User: A phenylalanine in a loop, with leucine, valines and several charged residues for company, marks this site on a CHAP domain-containing protein from Actinomycetes. The binder is a helical miniprotein.

Target: MDMYPEVDVPPDPPTPTGDEVVVDVADSLQDEPSDALRELISGSAVGQRMVQIGLSQRGVAESGGPNRGVPLERYCKPFGYRDPIPWCACFVSWCYWQTTGARPPWKQPAYVGSVYNWAATHGALVSNPSFGDMFGTGDVHMGMVVARKRNGVFVTIEGNWADKVLSQERPIGGFWFATPRFG

Starting binder: MKNLTDSQVETEDIVDEVIFAFKVENMSKEEKRKAIEKFVKEAYEKYEGRVSKEETREELLVLLGLN

Predicted structure:
Amino acid sequence: MDMYPEVDVPPDPPTPTGDEVVVDVADSLQDEPSDALRELISGSAVGQRMVQIGLSQRGVAESGGPNRGVPLERYCKPFGYRDPIPWCACFVSWCYWQTTGARPPWKQPAYVGSVYNWAATHGALVSNPSFGDMFGTGDVHMGMVVARKRNGVFVTIEGNWADKVLSQERPIGGFWFATPRFG
Amino acid sequence: MKNLTDSQVETEDIVDEVIFAFKVENMSKEEKRKAIEKFVKEAYEKYEGRVSKEETREELLVLLGLN
Repeated sequence: MDMYPEVDVPPDPPTPTGDEVVVDVADSLQDEPSDALRELISGSAVGQRMVQIGLSQRGVAESGGPNRGVPLERYCKPFGYRDPIPWCACFVSWCYWQTTGARPPWKQPAYVGSVYNWAATHGALVSNPSFGDMFGTGDVHMGMVVARKRNGVFVTIEGNWADKVLSQERPIGGFWFATPRFG
Repeated sequence: MKNLTDSQVETEDIVDEVIFAFKVENMSKEEKRKAIEKFVKEAYEKYEGRVSKEETREELLVLLGLN
């Protein structure tokens, strides 16, 4: 029984086909990080792989108009969003799909608020970012955490910032963070 | 390179480190140590000395569980 109207129901995702990154996700998901890696990072193994996939996409940019080009074709259309839309959440959702082969657990892959609501209702929100976490500002923009630095900042991988996939430093304040616990 | 701020250089170096850690994660500990030393030298050269060899090495040792 659906409690939410679905805007466009995405088809089941195809087998992941990232040209720049060919990763055997199933084998990687069974390896646990070392104890030292766990101390530096506390994100999920799936979240860490999502970051790896996201980093492989650095430089992907809009072309042919706002929210058009590879971002629409690669990150949004597989989830059924055929018209140009802001694509930061689709990018994160695409990284999840590439990592796992499955639809993300949040109901609306294009919507930052849907990801936040999933995190809040599943006890996934955390105060401080770690490698493999997601971050966002309200229900407006989101991305993933590559690393926490010592000076109160973190390094990102995010879509639809300056019309492209990029990494940057951001101050920790003003963002929500989530350590996603995926099955 | 001269157009990047120090913050941008550090950000790129950290991104490179995480990418490298995934590339070598399944190597033996001895192979990882050799690969780390190669990476440390190459990163220093890539960023024209604007990254610390000691900090890069320590970050990678932690990331790869070798410290």

Expert: All structures and binding outcomes here are computed, not measured. The binder's first helix runs across that target residue, Phe131, and past the target's Leu55 and Val155.

User: The first round is p.Val18Phe + p.Glu25Gln + p.Leu63Met. Binder Val18 touches target Leu55, Phe131 and Val146, binder Glu25 pairs with target Arg49, and binder Leu63 has no stable contact. Is it worth keeping?

Expert: No, predicted binding falls sharply, and no reliable pose emerges. Phenylalanine may crowd the valine's space, while glutamine cannot form a salt bridge.

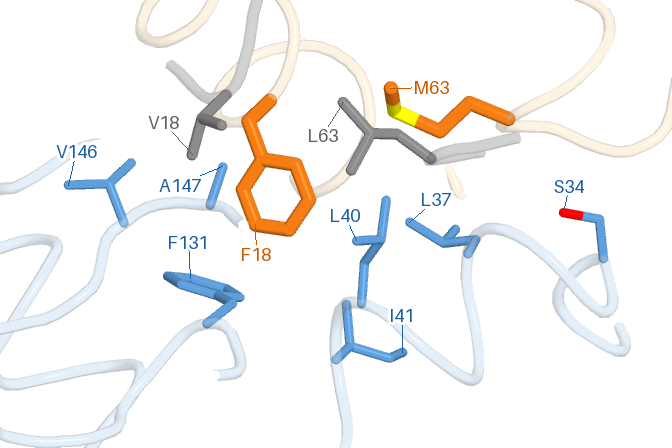
Binder p.Val18Phe and p.Leu63Met near target Phe131 and Val146, with old side chains gray, new ones orange and target residues blue. Dashes in these pictures mark polar contacts in a single prediction; the description keeps to bonds found in a majority of the models.

User: Is p.Thr11Val + p.Phe20Leu + p.Phe22Met + p.Thr56Ile a downgrade? Binder Thr11 meets target Ser167 and Gln168, and binder Phe22 meets target Gln48, Arg49, Gln52 and Phe131. The other two lack lasting contacts.

Expert: Yes, a large predicted downgrade, with no dependable placement. Losing the broad ring at binder position 22 is a plausible cause, though not isolated.

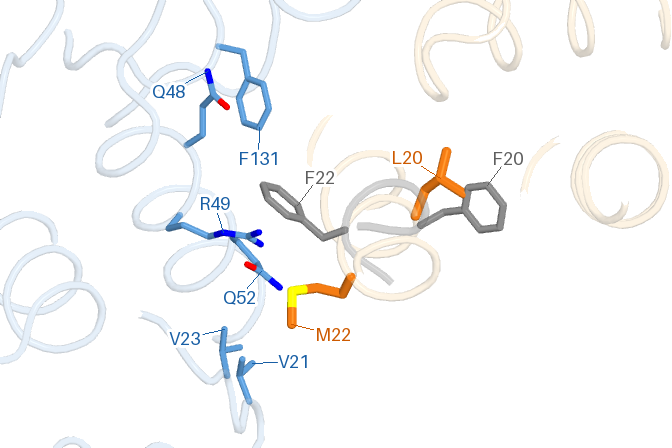
Binder p.Phe22Met and p.Phe20Leu with target Gln48, Arg49, Gln52 and Phe131.

User: Would p.Thr11Tyr + p.Ile14Trp + p.Phe22Tyr + p.Val62Phe hold more firmly? Besides binder Thr11 and Phe22, it replaces Ile14, against target Lys149 and Val155, and Val62, which grazes target Leu37.

Expert: No, far less firmly in the prediction, which leaves the pose uncertain. All four side chains grow, perhaps beyond the room available.

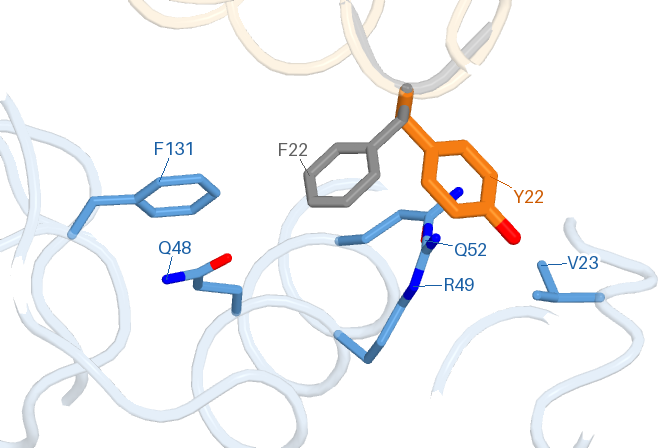
Binder p.Phe22Tyr with target Gln48, Arg49, Gln52 and Phe131.

User: Is p.Glu25Lys + p.Arg33Lys + p.Val62Asn favourable? Binder Glu25 has its bridge to target Arg49, binder Val62 its faint contact, and binder Arg33 nothing steady.

Expert: Unfavourable, as modelled. Binder Lys25 puts positive charge beside target Arg49, the pose shifts, and binder Phe22 loses that arginine. The other replacements make no stable contact, so repulsion is the likely cause.

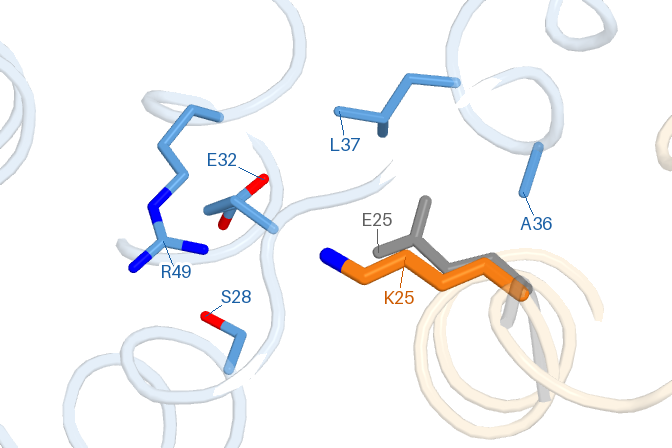
Binder p.Glu25Lys with target Arg49 and Glu32.

User: Binder Ala21, in the first helix, has no regular target partner. Is p.Ala21Phe worth adopting?

Expert: Yes, predicted binding improves, making this the current lead. The new ring rests against target Phe131, probably burying nonpolar surface that alanine cannot reach.

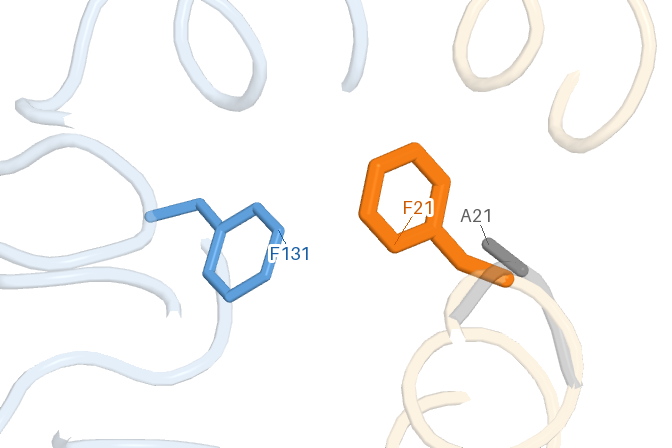
Binder p.Ala21Phe with target Phe131.

User: Binder Lys29, in the second helix, makes no sustained contact. Is p.Lys29Pro a step down from the current lead?

Expert: No, it is predicted to be a lateral move and is not kept. Proline also stays clear of the target, which presumably explains the indifference.

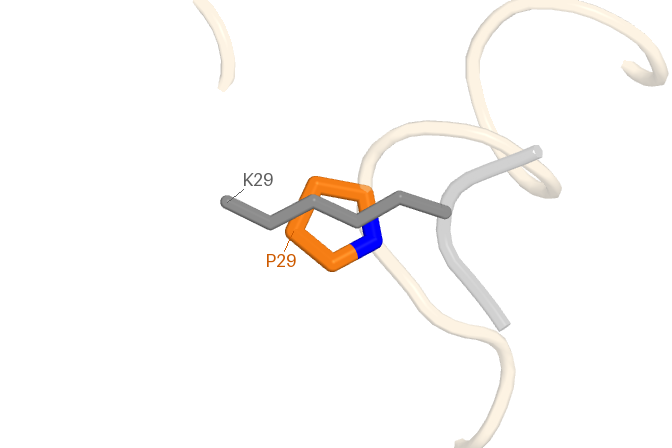
Binder p.Lys29Pro, with no target residue close enough to draw.

User: Would p.Thr11Val + p.Glu17Met + p.Glu42Val + p.Leu63Met tighten the hold? In the current lead, binder Thr11 touches target Gln168 and binder Leu63 touches target Phe131. Neither glutamate engages the target.

Expert: Yes, the computed hold is firmer, and all four carry forward. In a shifted pose, binder Val11 meets target Val155, Ser167, Gln168 and Glu169, while the other three make no steady contact. Trading a hydroxyl for a methyl may suit these strands, but credit belongs to the set.

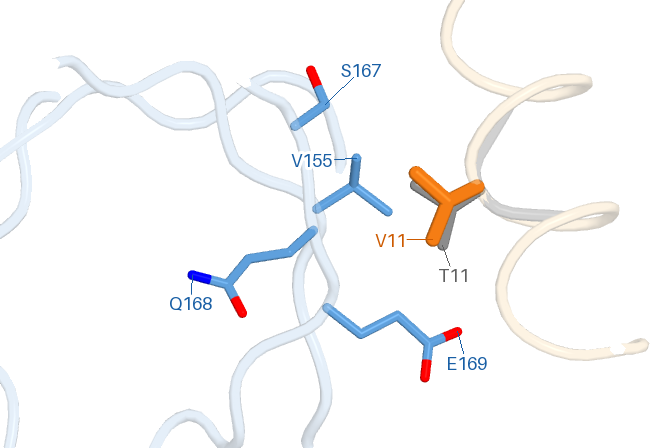
Binder p.Thr11Val with target Val155, Ser167, Gln168 and Glu169.

User: How does p.Ser7Lys + p.Phe21Ile + p.Glu25Asp fare? Binder Ser7 hydrogen-bonds to target Glu169, binder Phe21 lies on target Phe131, and binder Glu25 pairs with target Arg49.

Expert: Very unfavourably in the model, with no trustworthy pose. The serine's hydroxyl and the aromatic ring both go, and aspartate may be too short for the bridge.

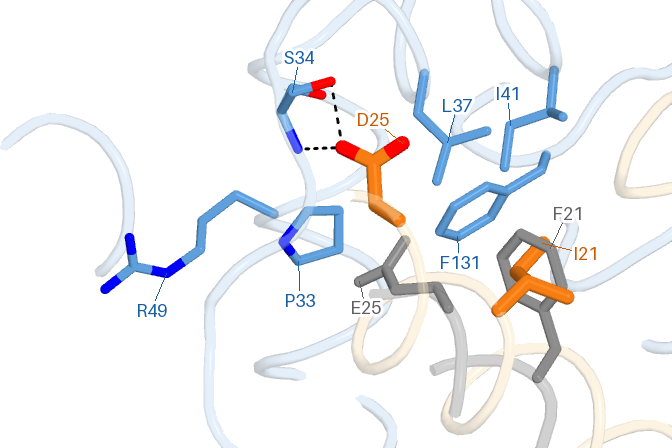
Binder p.Glu25Asp and p.Phe21Ile with target Arg49 and Phe131.

User: Is p.Val11Thr + p.Glu25Pro + p.Glu59Leu worth keeping? Binder Val11 sits on the target strands, binder Glu25 bridges to target Arg49, and binder Glu59, in the third helix, lacks a partner.

Expert: No, predicted binding declines steeply and the placement is unresolved. Threonine is tolerated at position 11 in earlier leads, so I suspect proline, which removes the charge and can distort a helix.

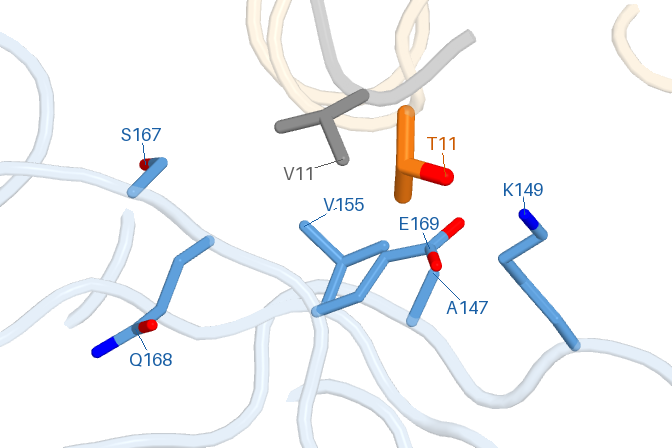
Binder p.Val11Thr with target Val155, Ser167, Gln168 and Glu169.

User: Is p.Glu59Gln alone, at that unpartnered binder position, a downgrade?

Expert: No, the prediction is essentially level, and the current lead stays. The pose shifts, but glutamine finds no lasting partner either, so the charge seems unimportant here.

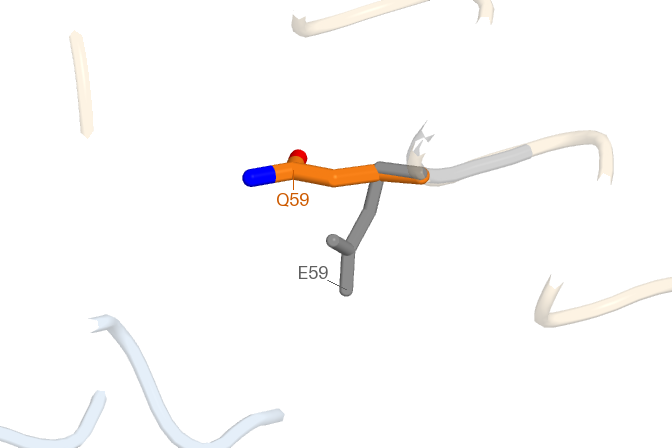
Binder p.Glu59Gln, with no target residue within drawing range.

User: Would p.Asp13Leu + p.Ile19Tyr + p.Glu59Gln grip more firmly? Of these binder residues, only Ile19 has a steady contact, with target Leu55.

Expert: Yes, more firmly by prediction, and this becomes the current lead. Binder Tyr19 reaches target Met3 and Tyr4, binder Gln59 hydrogen-bonds to the backbone of target Arg148, and binder Leu13 remains unengaged.

As the pose shifts, binder Ile14 gains target Val146 and Ala147, and binder Val15 gains target Tyr4. Binder Glu10 escapes the like charge of target Glu169, although binder Val11 loses that residue and binder Val18 loses target Val146. Since glutamine alone is neutral, its companions may settle the binder where the amide becomes useful.

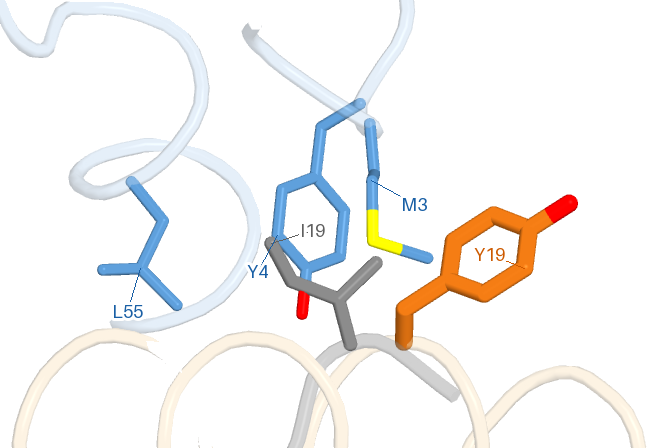
Binder p.Ile19Tyr with target Met3, Tyr4 and Leu55.

User: Is p.Val18Ser + p.Phe22Leu + p.Gln59Val + p.Met63Ile favourable? Binder Val18, Phe22 and now Met63 all touch target Phe131, and binder Gln59 holds the target backbone.

Expert: It is predicted to be strongly unfavourable, without a credible pose. Less nonpolar cover for target Phe131 and the missing amide could both contribute.

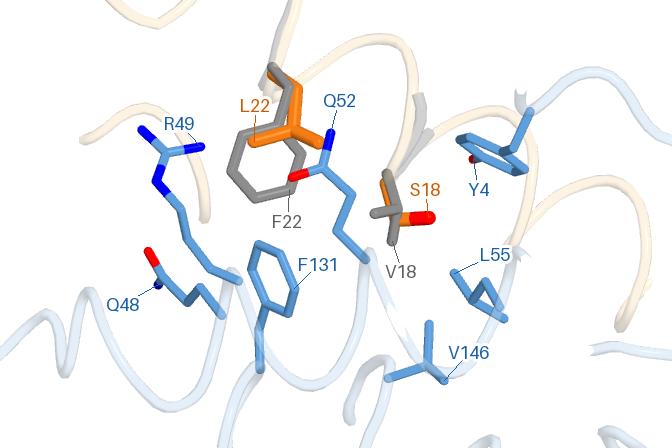
Binder p.Phe22Leu and p.Val18Ser with target Gln52, Leu55 and Phe131.

User: Should p.Ile14Leu + p.Val18Lys + p.Phe21Leu + p.Phe22Trp be kept? Binder Ile14 touches target Val146, Ala147, Lys149 and Val155, while the other three surround target Phe131.

Expert: No, modelled binding declines, in a different pose. Binder Lys18 gains a salt bridge to target Glu39 and hydrogen bonds with target Gln52 and Val146. However, binder Leu14 keeps only target Lys149, binder Leu21 just brushes target Gln52 and Phe131, and binder Trp22 leaves Phe131 to lie on target Arg49, Gln52 and Ile53. The polar gains apparently cannot repay the lost packing.

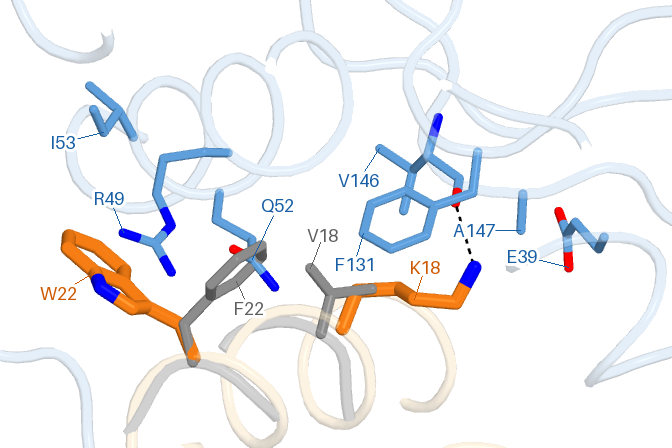
Binder p.Val18Lys and p.Phe22Trp with target Glu39, Gln52, Ile53 and Phe131.

User: Binder Gln59 bonds to the backbone of target Arg148. Is p.Gln59Ala a downgrade?

Expert: Yes, a large one in the prediction. Alanine makes no stable contact and the pose shifts. Binder Val11 regains target Glu169, but binder Ile14 loses target Val146 and Ala147, and binder Val15 loses target Tyr4. This single replacement suggests that the hydrogen bond anchors the current lead's pose.

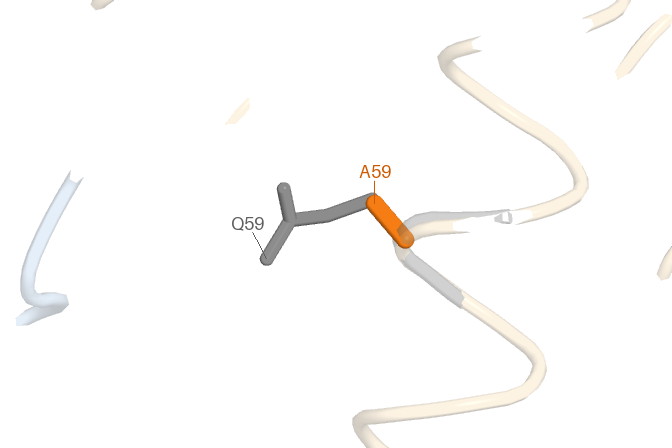
Binder p.Gln59Ala, with no target residue near enough to show.

User: Would p.Glu10Lys + p.Val11Ala + p.Phe21Trp + p.Glu58Asp hold more firmly? Binder Glu10 and Glu58 pair with target Lys149 and Arg150 respectively, binder Val11 lies on the target strands, and binder Phe21 meets target Gln48 and Phe131.

Expert: No, it is expected to hold far less firmly, and no convincing pose appears. Charge reversal beside target Lys149, a shorter acid and resized packing residues are all suspects.

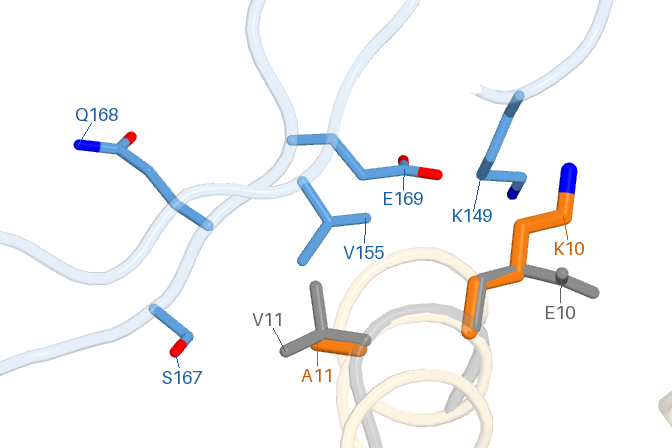
Binder p.Val11Ala and p.Glu10Lys with target Lys149, Val155 and Glu169.

User: Which design is best overall, and what does this target want?

Expert: The best combines p.Thr11Val + p.Asp13Leu + p.Glu17Met + p.Ile19Tyr + p.Ala21Phe + p.Glu42Val + p.Glu59Gln + p.Leu63Met. Its predicted binding is far better than the start's, with a confidently modelled interface.

Final binder: MKNLTDSQVEVELIVDMVYFFFKVENMSKEEKRKAIEKFVKVAYEKYEGRVSKEETREQLLVMLGLN

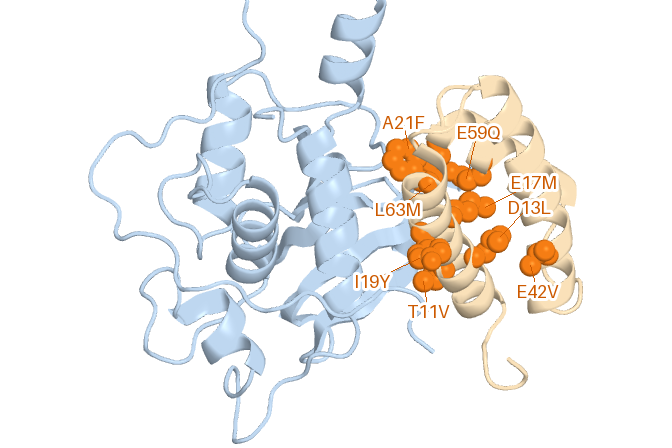
The final complex, with the target pale blue, the binder pale orange and side chains differing from the start as orange spheres.

The predictions favour nonpolar cover for target Phe131, supplied by binder Val18, Phe21, Phe22 and Met63. They favour compact, branched binder residues at 11 and 14 on the strands around target Val155 and at 15 against target Leu55, with binder Tyr19 reaching target Met3 and Tyr4.

Among polar contacts, they favour binder glutamates at 10, 12, 25 and 58, facing target Lys149, Arg58, Arg49 and Arg150 respectively. Binder Ser7 bonds to target Glu169, and binder Gln59 to the backbone of target Arg148. Only Phe21 and Gln59 have support from single replacements, the latter only in the later pose.

The predictions argue against removing that glutamine and, more tentatively, against positive charge facing the target's basic residues, proline in the binding helix, and resizing binder positions 14, 18 or 22.